# Mutation notes: a nanobody against a cyanobacterial DUF4327 family protein

The target is a DUF4327 family protein from Cyanobacteriota, possibly a single domain of it.

Target sequence: MNHQVIHPMVKLQRQVRKLVDSKVVLPSDRIWKIAFLFGDDWPRIKQELLEFEFSMQDPLSELLSVEVWEDE

Starting nanobody: QVQLVESGGGLVQAGGSLRLSCAASGYTFSIKTLGWFRQAPGKEREGVAAMYLGGGSTLYADSVKGRFTISRDKGKNTVYLQMDSLKPEDTATYYCAANLGFDGGLIIPQWGQGTQVTVSS

Predicted complex (target, then binder):
């Protein structure tokens, strides 16, 4: 069977979903709020978001709604 | 385990300026990010400005870019929010916030008690 490399954006979605489930953030919050919470890890995460045309102003609900991430 | 003390709020006329301060004490070596959120009556708390203490990068809400500036004292866990060209829409309780990262408990923001900013027309 193959090794499965979890897509970085799937990893991000799981982390954000956990924050929503614990009510640390809301789906209506903007991505920049998780930028506050992720601290020094944010520059790496931002690079991933830009590759998929997300911006800091997009709501978390839009990020969480993506079911398939296509590699470039 | 971190105490955050805000100061500098008050009443100011539109177009005026205020400078908020936030002093962090306690287990401050764990702090990764310091910043400001605000909450107006009937609205959800929204982010305003933040600074990553490791790299010094800053983050702003679009509604305050160009008017507000976050800064810090060198070598201290104190941040400031310089608020210029204030508008009545900036009226809110302003909260200092800290993110302690993994070692201080995963993604648990710490909040100050808040300071009121009221901008009159």
């Amino acid at each position: 069977m193959n090794h499965q490399v979890i897509h970085p954006m799937v990893k991000l979605q799981r982390q954000v979903r956990k924050l929503v489930d614990s009510k640390v953030v809301l789906p209506s919050d903007r991505i920049w709020k998780i930028a506050f919470l992720f601290g020094d890890d944010w520059p790496r995460i931002k690079q991933e978001l830009l590759e998929f045309e997300f911006s800091m102003q997009d709501p978390l609900s839009e990020l969480l709604s993506v079911e398939v991430w296509e590699d470039e | 385990q971190v105490q955050l003390v805000e100061s500098g709020g008050g009443l100011v006329q539109a177009g005026g300026s205020l400078r908020l301060s936030c002093a962090a004490s306690g287990y401050t070596f764990s702090i990764k990010t310091l910043g400001w959120f605000r909450q107006a009556p009937g609205k959800e708390r929204e982010g305003v400005a933040a600074m990553y203490l490791g790299g010094g990068s800053t983050l702003y809400a679009d509604s305050v870019k160009g008017r507000f500036t976050i800064s810090r004292d060198k070598g201290k866990n104190t941040v400031y929010l310089q608020m210029d060209s204030l508008k009545p829409e900036d009226t809110a309780t302003y909260y200092c916030a800290a993110n302690l990262g993994f070692d201080g408990g995963l993604i648990i923001p710490q909040w100050g008690q808040g300071t009121q900013v009221t901008v009159s027309s």

The structures and the outcomes below are all computed; nothing here has been measured at the bench.

## 1. L34P/G35E/L59I

This mutant changed three binder positions. Leu34 and Gly35, in CDR1, made only marginal contact with the target's Phe36. Leu59, in CDR2, packed against the target's Trp32 and Met56.

Scored against the starting design, the variant was judged worse in predicted binding, so the start remained the incumbent. None of the new side chains could be placed reliably. Proline restricts a loop's backbone and glutamate brings charge towards an apolar patch, so either may have hurt, but the three mutations can't be separated.

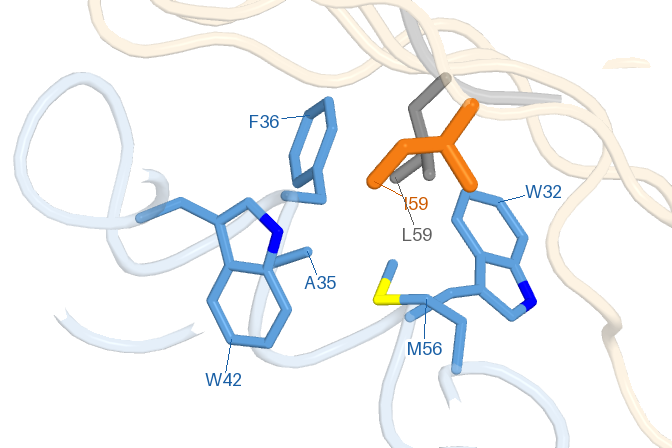
Close-up of L59I laid onto the earlier design's pose, near target residues Trp32, Ala35, Phe36, Trp42 and Met56 (old side chain gray, new one orange, target blue). In every panel, a dashed line is a polar contact in that particular model; a bond that most other predictions lack is treated as absent in the text.

## 2. T33I

Thr33 sits in the binder's CDR1. Its side chain hydrogen-bonded to the backbone of the target's Phe36 and also packed against that residue.

Note on T33I: predicted binding went down, and the incumbent stayed. The model gave no trustworthy placement for Ile33. Isoleucine has no hydroxyl, so it can't make threonine's hydrogen bond, which is the likeliest reason for the drop.

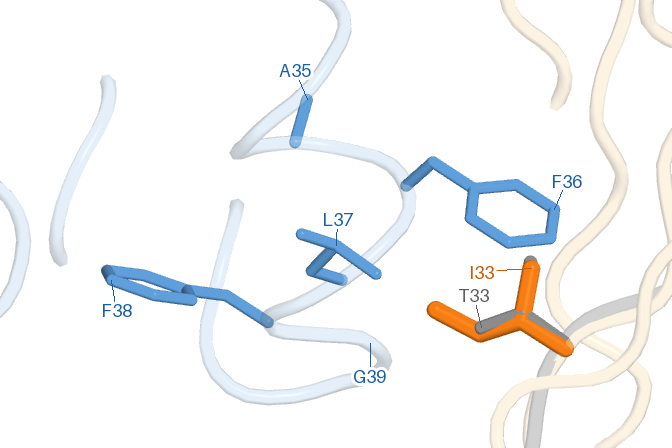
Close-up of T33I laid onto the earlier design's pose, near target residues Ala35, Phe36, Leu37, Phe38 and Gly39.

## 3. P109F

Pro109, in the binder's CDR3, packed against the target's Leu37 and nothing else.

In silico, the variant's affinity improved over the starting design, and P109F became the new incumbent. Phe109 reached the target's Lys33 and Phe36 as well as Leu37. Elsewhere, binder Leu59 swapped its contact with the target's Met56 for one with Lys46. A plausible reason for the gain is that the larger aromatic ring covers more of this largely apolar surface than proline could.

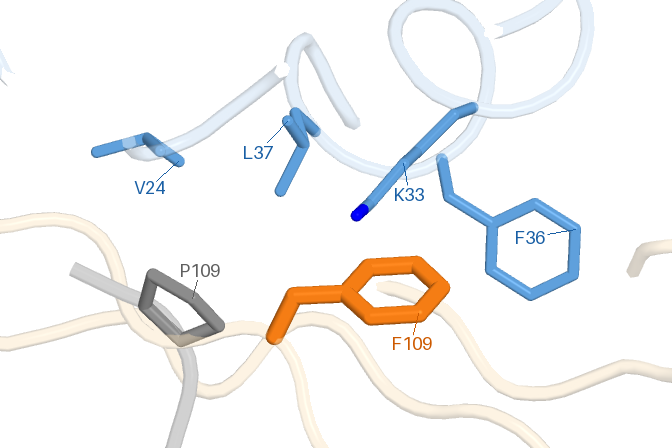
Close-up of P109F, near target residues Val24, Lys33, Phe36 and Leu37.

## 4. G55S

Gly55 is in the binder's CDR2, where its backbone hydrogen-bonded to the target's Asp40.

Per the model, G55S probably left recognition of the target intact. It ranked level with the incumbent and was not carried forward. Ser55 kept the backbone bond and added one from its side chain to the same aspartate, while binder Leu59 regained contact with the target's Met56. The extra polar contact suits Asp40, but apparently added little where a hydrogen bond already existed.

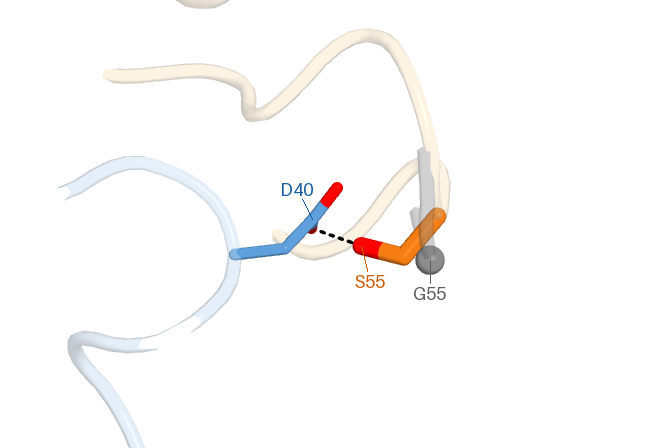
Close-up of G55S, near target residue Asp40.

## 5. K32R

Lys32, in the binder's CDR1, had no steady contact with the target.

For K32R, predicted binding to the target was lower, so the incumbent held. Arg32 made no steady contact either. Both side chains are positively charged, and the contacts don't explain the result.

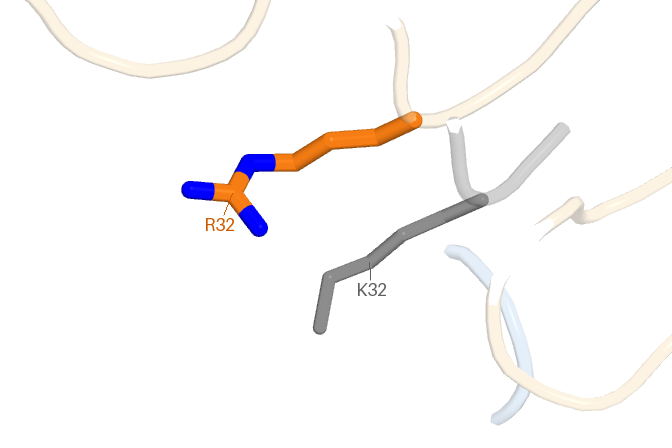
Close-up of K32R, with no target residue close enough to be drawn.

## 6. Y52P

Tyr52 is in the binder's CDR2. Its side chain hydrogen-bonded to the backbone of the target's Ala35, and it packed against the target's Gly39, Asp40 and Trp42.

The variant was scored against the incumbent, and its predicted binding was judged worse. It was dropped. Pro52 had no dependable modelled position. Proline offers neither an aromatic ring nor a hydroxyl, so it probably couldn't replace tyrosine's mix of packing and hydrogen bonding.

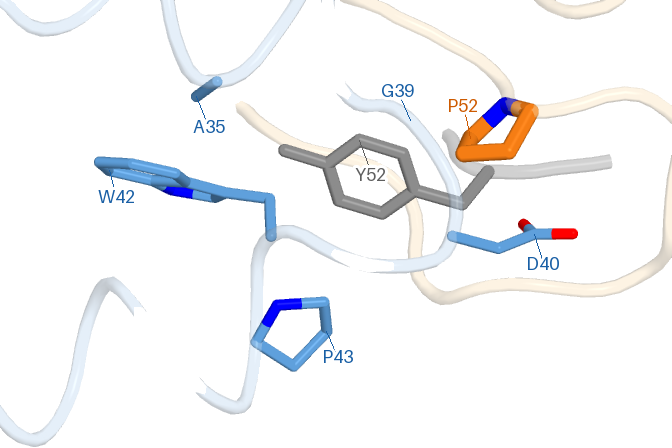
Close-up of Y52P, near target residues Ala35, Gly39, Asp40, Trp42 and Pro43.

## 7. T33I/Y52W/G55E

Three binder loop positions changed together. Thr33 still bonded to and packed on the target's Phe36. Tyr52 bonded to the backbone of Ala35 and packed on Gly39, Asp40 and Trp42. Gly55 held Asp40 through its backbone.

Note on T33I/Y52W/G55E: predicted binding went down sharply, and the incumbent was kept. No new side chain had a reliable placement. T33I had already lowered the prediction alone, and G55E puts a negative charge near the target's negative Asp40. Both may have contributed, but this mutant can't apportion the loss.

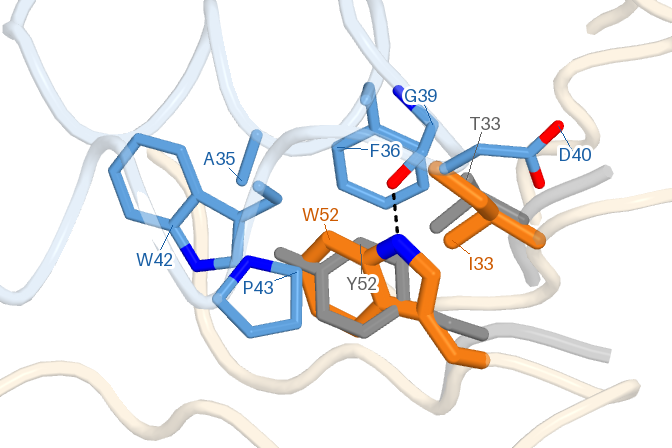
Close-up of Y52W and T33I, near target residues Ala35, Phe36, Gly39, Asp40, Trp42 and Pro43.

## 8. L59F

In the incumbent, the binder's Leu59 packed on the target's Trp32 and Lys46.

In silico, the affinity of L59F declined steeply relative to the incumbent, which stayed in place. Phe59 could not be positioned with confidence. Phenylalanine is also hydrophobic, so greasiness alone evidently isn't enough here; the bulkier, flat ring may simply fit less well than leucine.

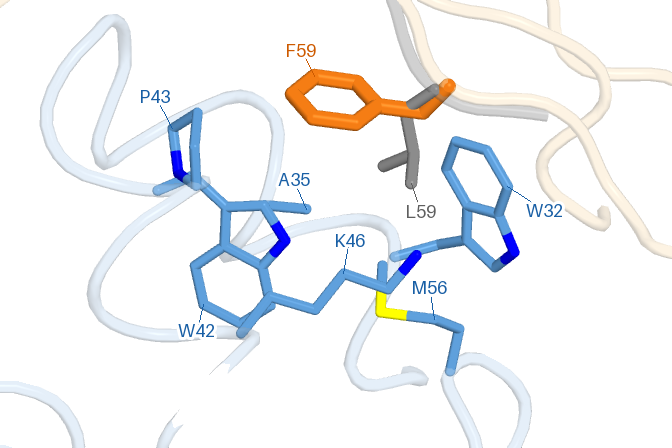
Close-up of L59F laid onto the earlier design's pose, near target residues Trp32, Ala35, Trp42, Pro43, Lys46 and Met56.

## 9. G54S

Gly54, in the binder's CDR2, only grazed the target's Asp40.

Per the model, G54S probably left recognition of the target intact, ranking about level with the incumbent. It was not adopted. Ser54 had the same glancing contact. Elsewhere, binder Glu44 gained a salt bridge with the target's Arg30 and the backbone of binder Arg45 a hydrogen bond to Gln57, while binder Asn99 lost its bond to the backbone of Leu37. These shifts may roughly have cancelled out.

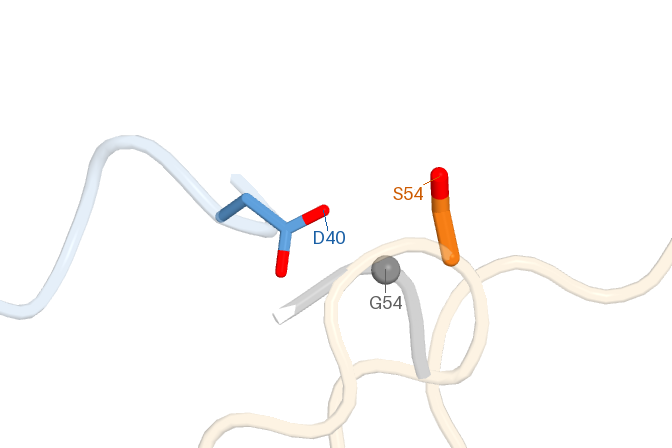
Close-up of G54S, near target residue Asp40.

## 10. G55S/G101L/F102L

This mutant brought G55S back alongside two CDR3 mutations. Gly55 bonded to the target's Asp40 through its backbone; Gly101 and Phe102 had no steady target contact.

For G55S/G101L/F102L, predicted binding to the target was higher, and the triple mutant became the new incumbent. Ser55 bonded to Asp40 through its side chain, while neither new leucine touched the target steadily. G55S alone had been neutral against the same incumbent, so the gain probably needed at least one leucine. The contacts don't show how.

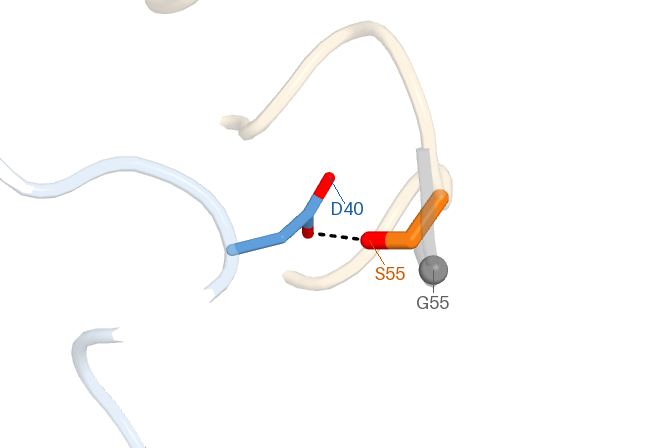
Close-up of G55S, near target residue Asp40.

## 11. F109W

The binder's Phe109 packed on the target's Lys33, Phe36 and Leu37.

The variant was scored against the incumbent, and its predicted binding was judged worse, so Phe109 stayed. Trp109 kept all three contacts and added a side-chain hydrogen bond to the backbone of the target's Val24. Meanwhile, binder Asn99 lost its bonds to the backbones of Phe36 and Leu37. Tryptophan's extra bulk may have disturbed the surrounding fit, though its own contacts don't account for the drop.

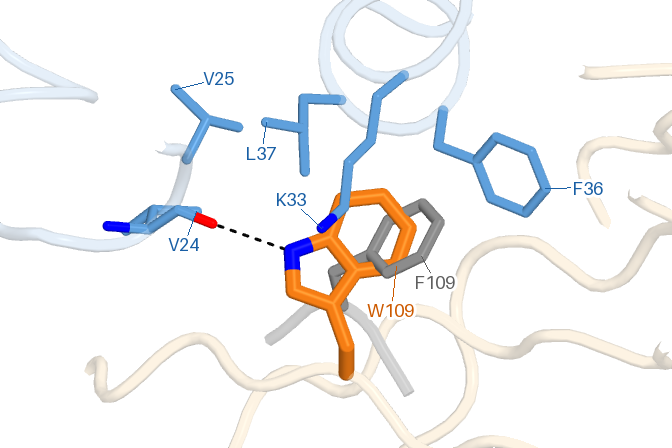
Close-up of F109W, near target residues Val24, Val25, Lys33, Phe36 and Leu37.

## 12. Y52M

In this incumbent, the binder's Tyr52 bonded to the backbone of the target's Ala35 and packed on Gly39.

Note on Y52M: predicted binding went down, and tyrosine was retained. Met52 packed on the target's Gly39, Asp40 and Trp42, but had no hydrogen bond to Ala35. Methionine lacks the hydroxyl, and its wider packing apparently didn't compensate.

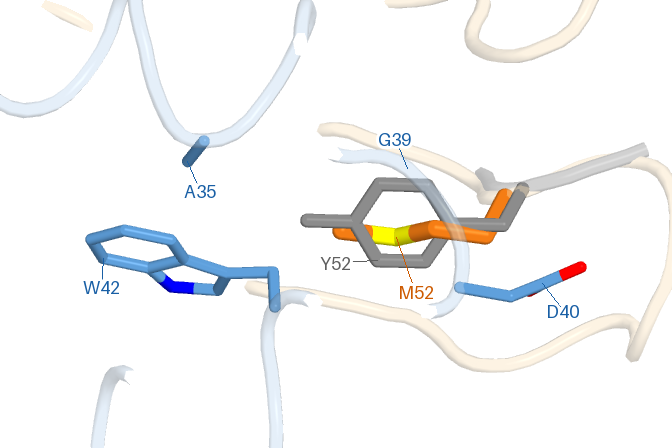
Close-up of Y52M, near target residues Ala35, Gly39, Asp40 and Trp42.

## 13. L59V/A97Y/N99K

Leu59 packed on the target's Trp32, Lys46 and Met56. In the binder's CDR3, Ala97 packed on Phe36, while Asn99 packed on Phe36 and Leu37 and bonded to both of their backbones.

In silico, the variant's affinity declined heavily relative to the incumbent, which was kept. None of the three replacements had a credible pose. Tyrosine is much larger than alanine and lysine adds charge beside apolar residues, but the combination leaves the blame undivided.

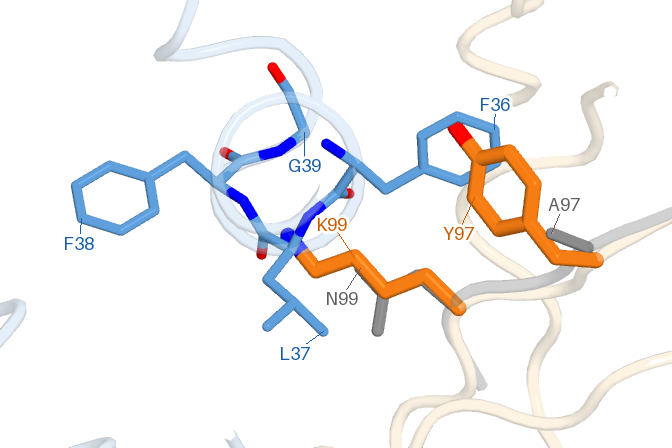
Close-up of N99K and A97Y laid onto the earlier design's pose, near target residues Phe36, Leu37, Phe38 and Gly39.

## 14. Y52W

Tyr52 again started from its bond to the backbone of the target's Ala35 and its packing on Gly39.

Per the model, Y52W probably impaired recognition of the target severely, and it was rejected. Yet Trp52 kept the bond to Ala35, added one to the backbone of Gly39, and packed on Gly39 and Trp42. The listed contacts therefore don't explain the loss; tryptophan's greater size is one possible cause.

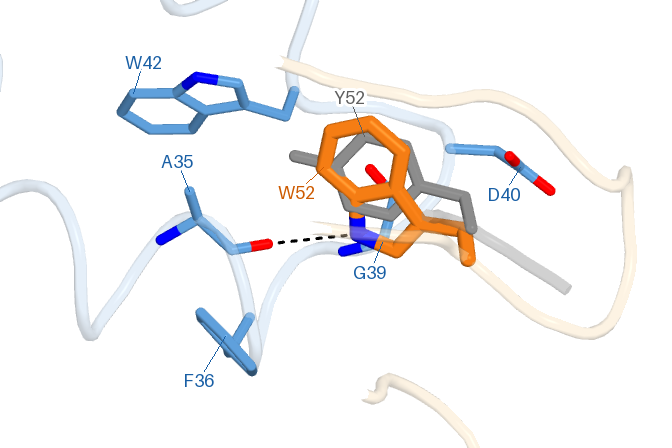
Close-up of Y52W, near target residues Ala35, Phe36, Gly39, Asp40 and Trp42.

## 15. A97Y

Here the CDR3 mutation at Ala97, which packed on the target's Phe36, was made alone.

For A97Y, predicted binding to the target was much lower, and alanine stayed. Tyr97 had no reliable position. The likely problem is size: a small side chain lies against Phe36 here, and tyrosine needs far more room.

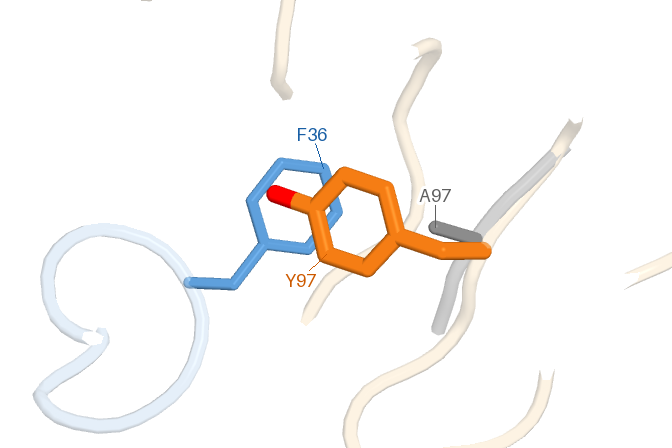
Close-up of A97Y laid onto the earlier design's pose, near target residue Phe36.

## 16. N99A

The binder's Asn99 packed on the target's Phe36 and Leu37, and its side chain bonded to both of their backbones.

The variant was scored against the incumbent, and its predicted binding was judged far better, making N99A the new incumbent. Ala99 lost the hydrogen bonds but kept the packing. Binder Lys32 gained a side-chain bond to the backbone of Leu37, and binder Ile107 now packed on Leu37. A small apolar residue may simply suit this greasy spot better than a polar amide.

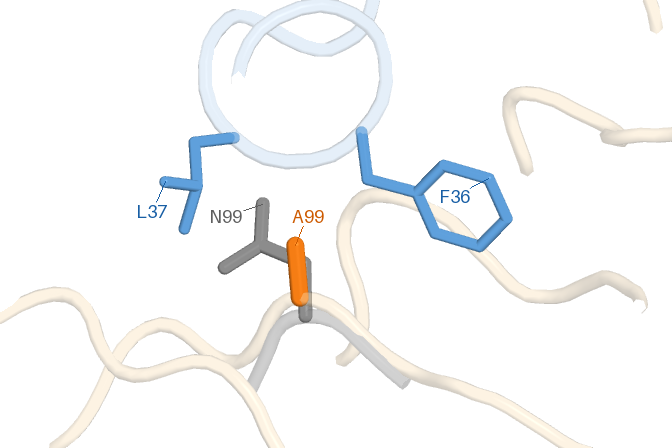
Close-up of N99A, near target residues Phe36 and Leu37.

## 17. T33L

Thr33 still combined its hydrogen bond to the backbone of the target's Phe36 with packing on that residue.

Note on T33L: predicted binding went down sharply, and threonine was kept. Leu33 was not confidently placed. Like isoleucine, leucine has no hydroxyl to preserve the bond, which probably explains at least part of the loss.

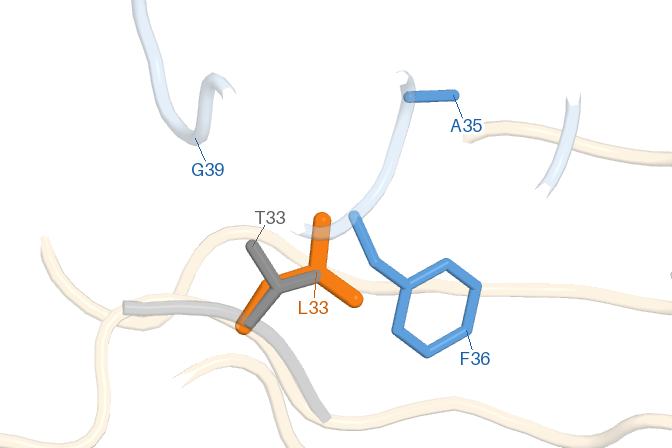
Close-up of T33L laid onto the earlier design's pose, near target residues Ala35, Phe36 and Gly39.

## 18. L34K/G35I/A98S

The binder's Leu34 and Gly35 in CDR1 and Ala98 in CDR3 all sat at the margin of the target's Phe36.

In silico, the variant's affinity declined strongly relative to the incumbent, which was retained. The model was unsure of all three new side chains. Charge at 34 and bulk at 35 are both plausible problems beside Phe36, but no single mutation can be held responsible.

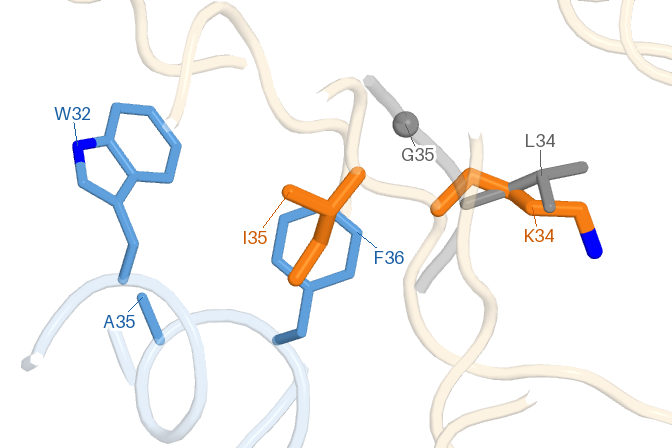
Close-up of G35I and L34K laid onto the earlier design's pose, near target residues Trp32, Ala35 and Phe36.

## 19. L59R

The binder's Leu59 packed on the target's Trp32 and Lys46.

Per the model, L59R probably impaired recognition of the target badly, and leucine stayed. Arg59 packed on Trp42 instead, with its positive charge close to that of Lys46. Binder Lys32 also lost its bond to the backbone of Leu37. Repulsion between like charges is a reasonable explanation.

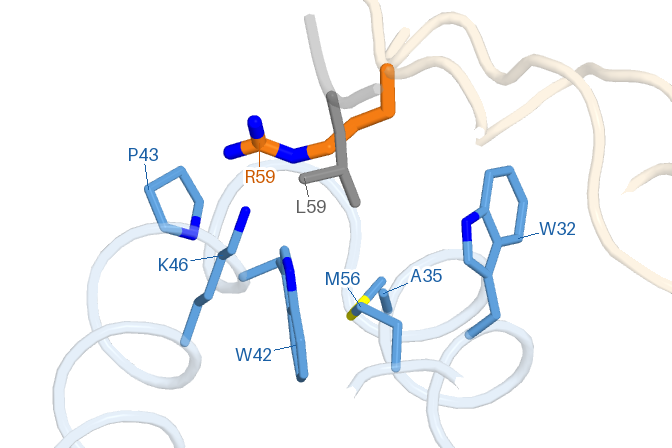
Close-up of L59R, near target residues Trp32, Ala35, Trp42, Pro43, Lys46 and Met56.

## The best design

The N99A mutant finished as the overall best, carrying G55S, N99A, G101L, F102L and P109F. Its predicted binding was far better than the start's, and its interface was modelled with confidence.

Final nanobody: QVQLVESGGGLVQAGGSLRLSCAASGYTFSIKTLGWFRQAPGKEREGVAAMYLGSGSTLYADSVKGRFTISRDKGKNTVYLQMDSLKPEDTATYYCAAALLLDGGLIIFQWGQGTQVTVSS

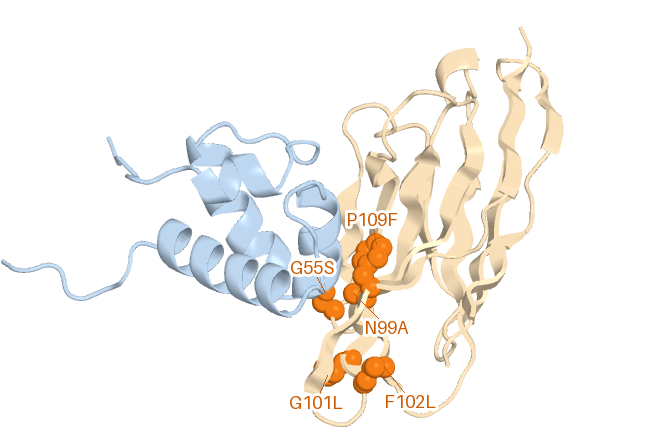
The whole final complex, with the target pale blue, the binder pale orange and the side chains that differ from the start as orange spheres.

## What this target wants from a binder

The predictions favor a snug, mostly apolar binder surface around the target's Phe36 and Leu37. In CDR3, that means small residues at 97 and 99, both alanine in the best design, and phenylalanine at 109, which outranked both proline and tryptophan. Avoid tyrosine at 97. Lysine at 99 is suspect, but was only tried in a combination.

In CDR1, keep Thr33: it pairs a hydrogen bond to the Phe36 backbone with packing, and neither isoleucine nor leucine replaced it. Leave 34 and 35 alone too, with less certainty, since they changed only within losing combinations.

In CDR2, keep Tyr52, which outranked proline, methionine and tryptophan, and Leu59, which sits by Trp32 and Lys46. Phenylalanine and arginine at 59 were both predicted to be much worse; isoleucine and valine appeared only in losing combinations. Near Asp40, serine at 55 is tolerated, while glutamate is a doubtful choice on charge grounds.

Finally, don't judge a mutation by its contact list alone. Leucines at 101 and 102 came with a predicted gain without touching the target steadily, and tryptophan at 52 was predicted to lose despite keeping its contacts.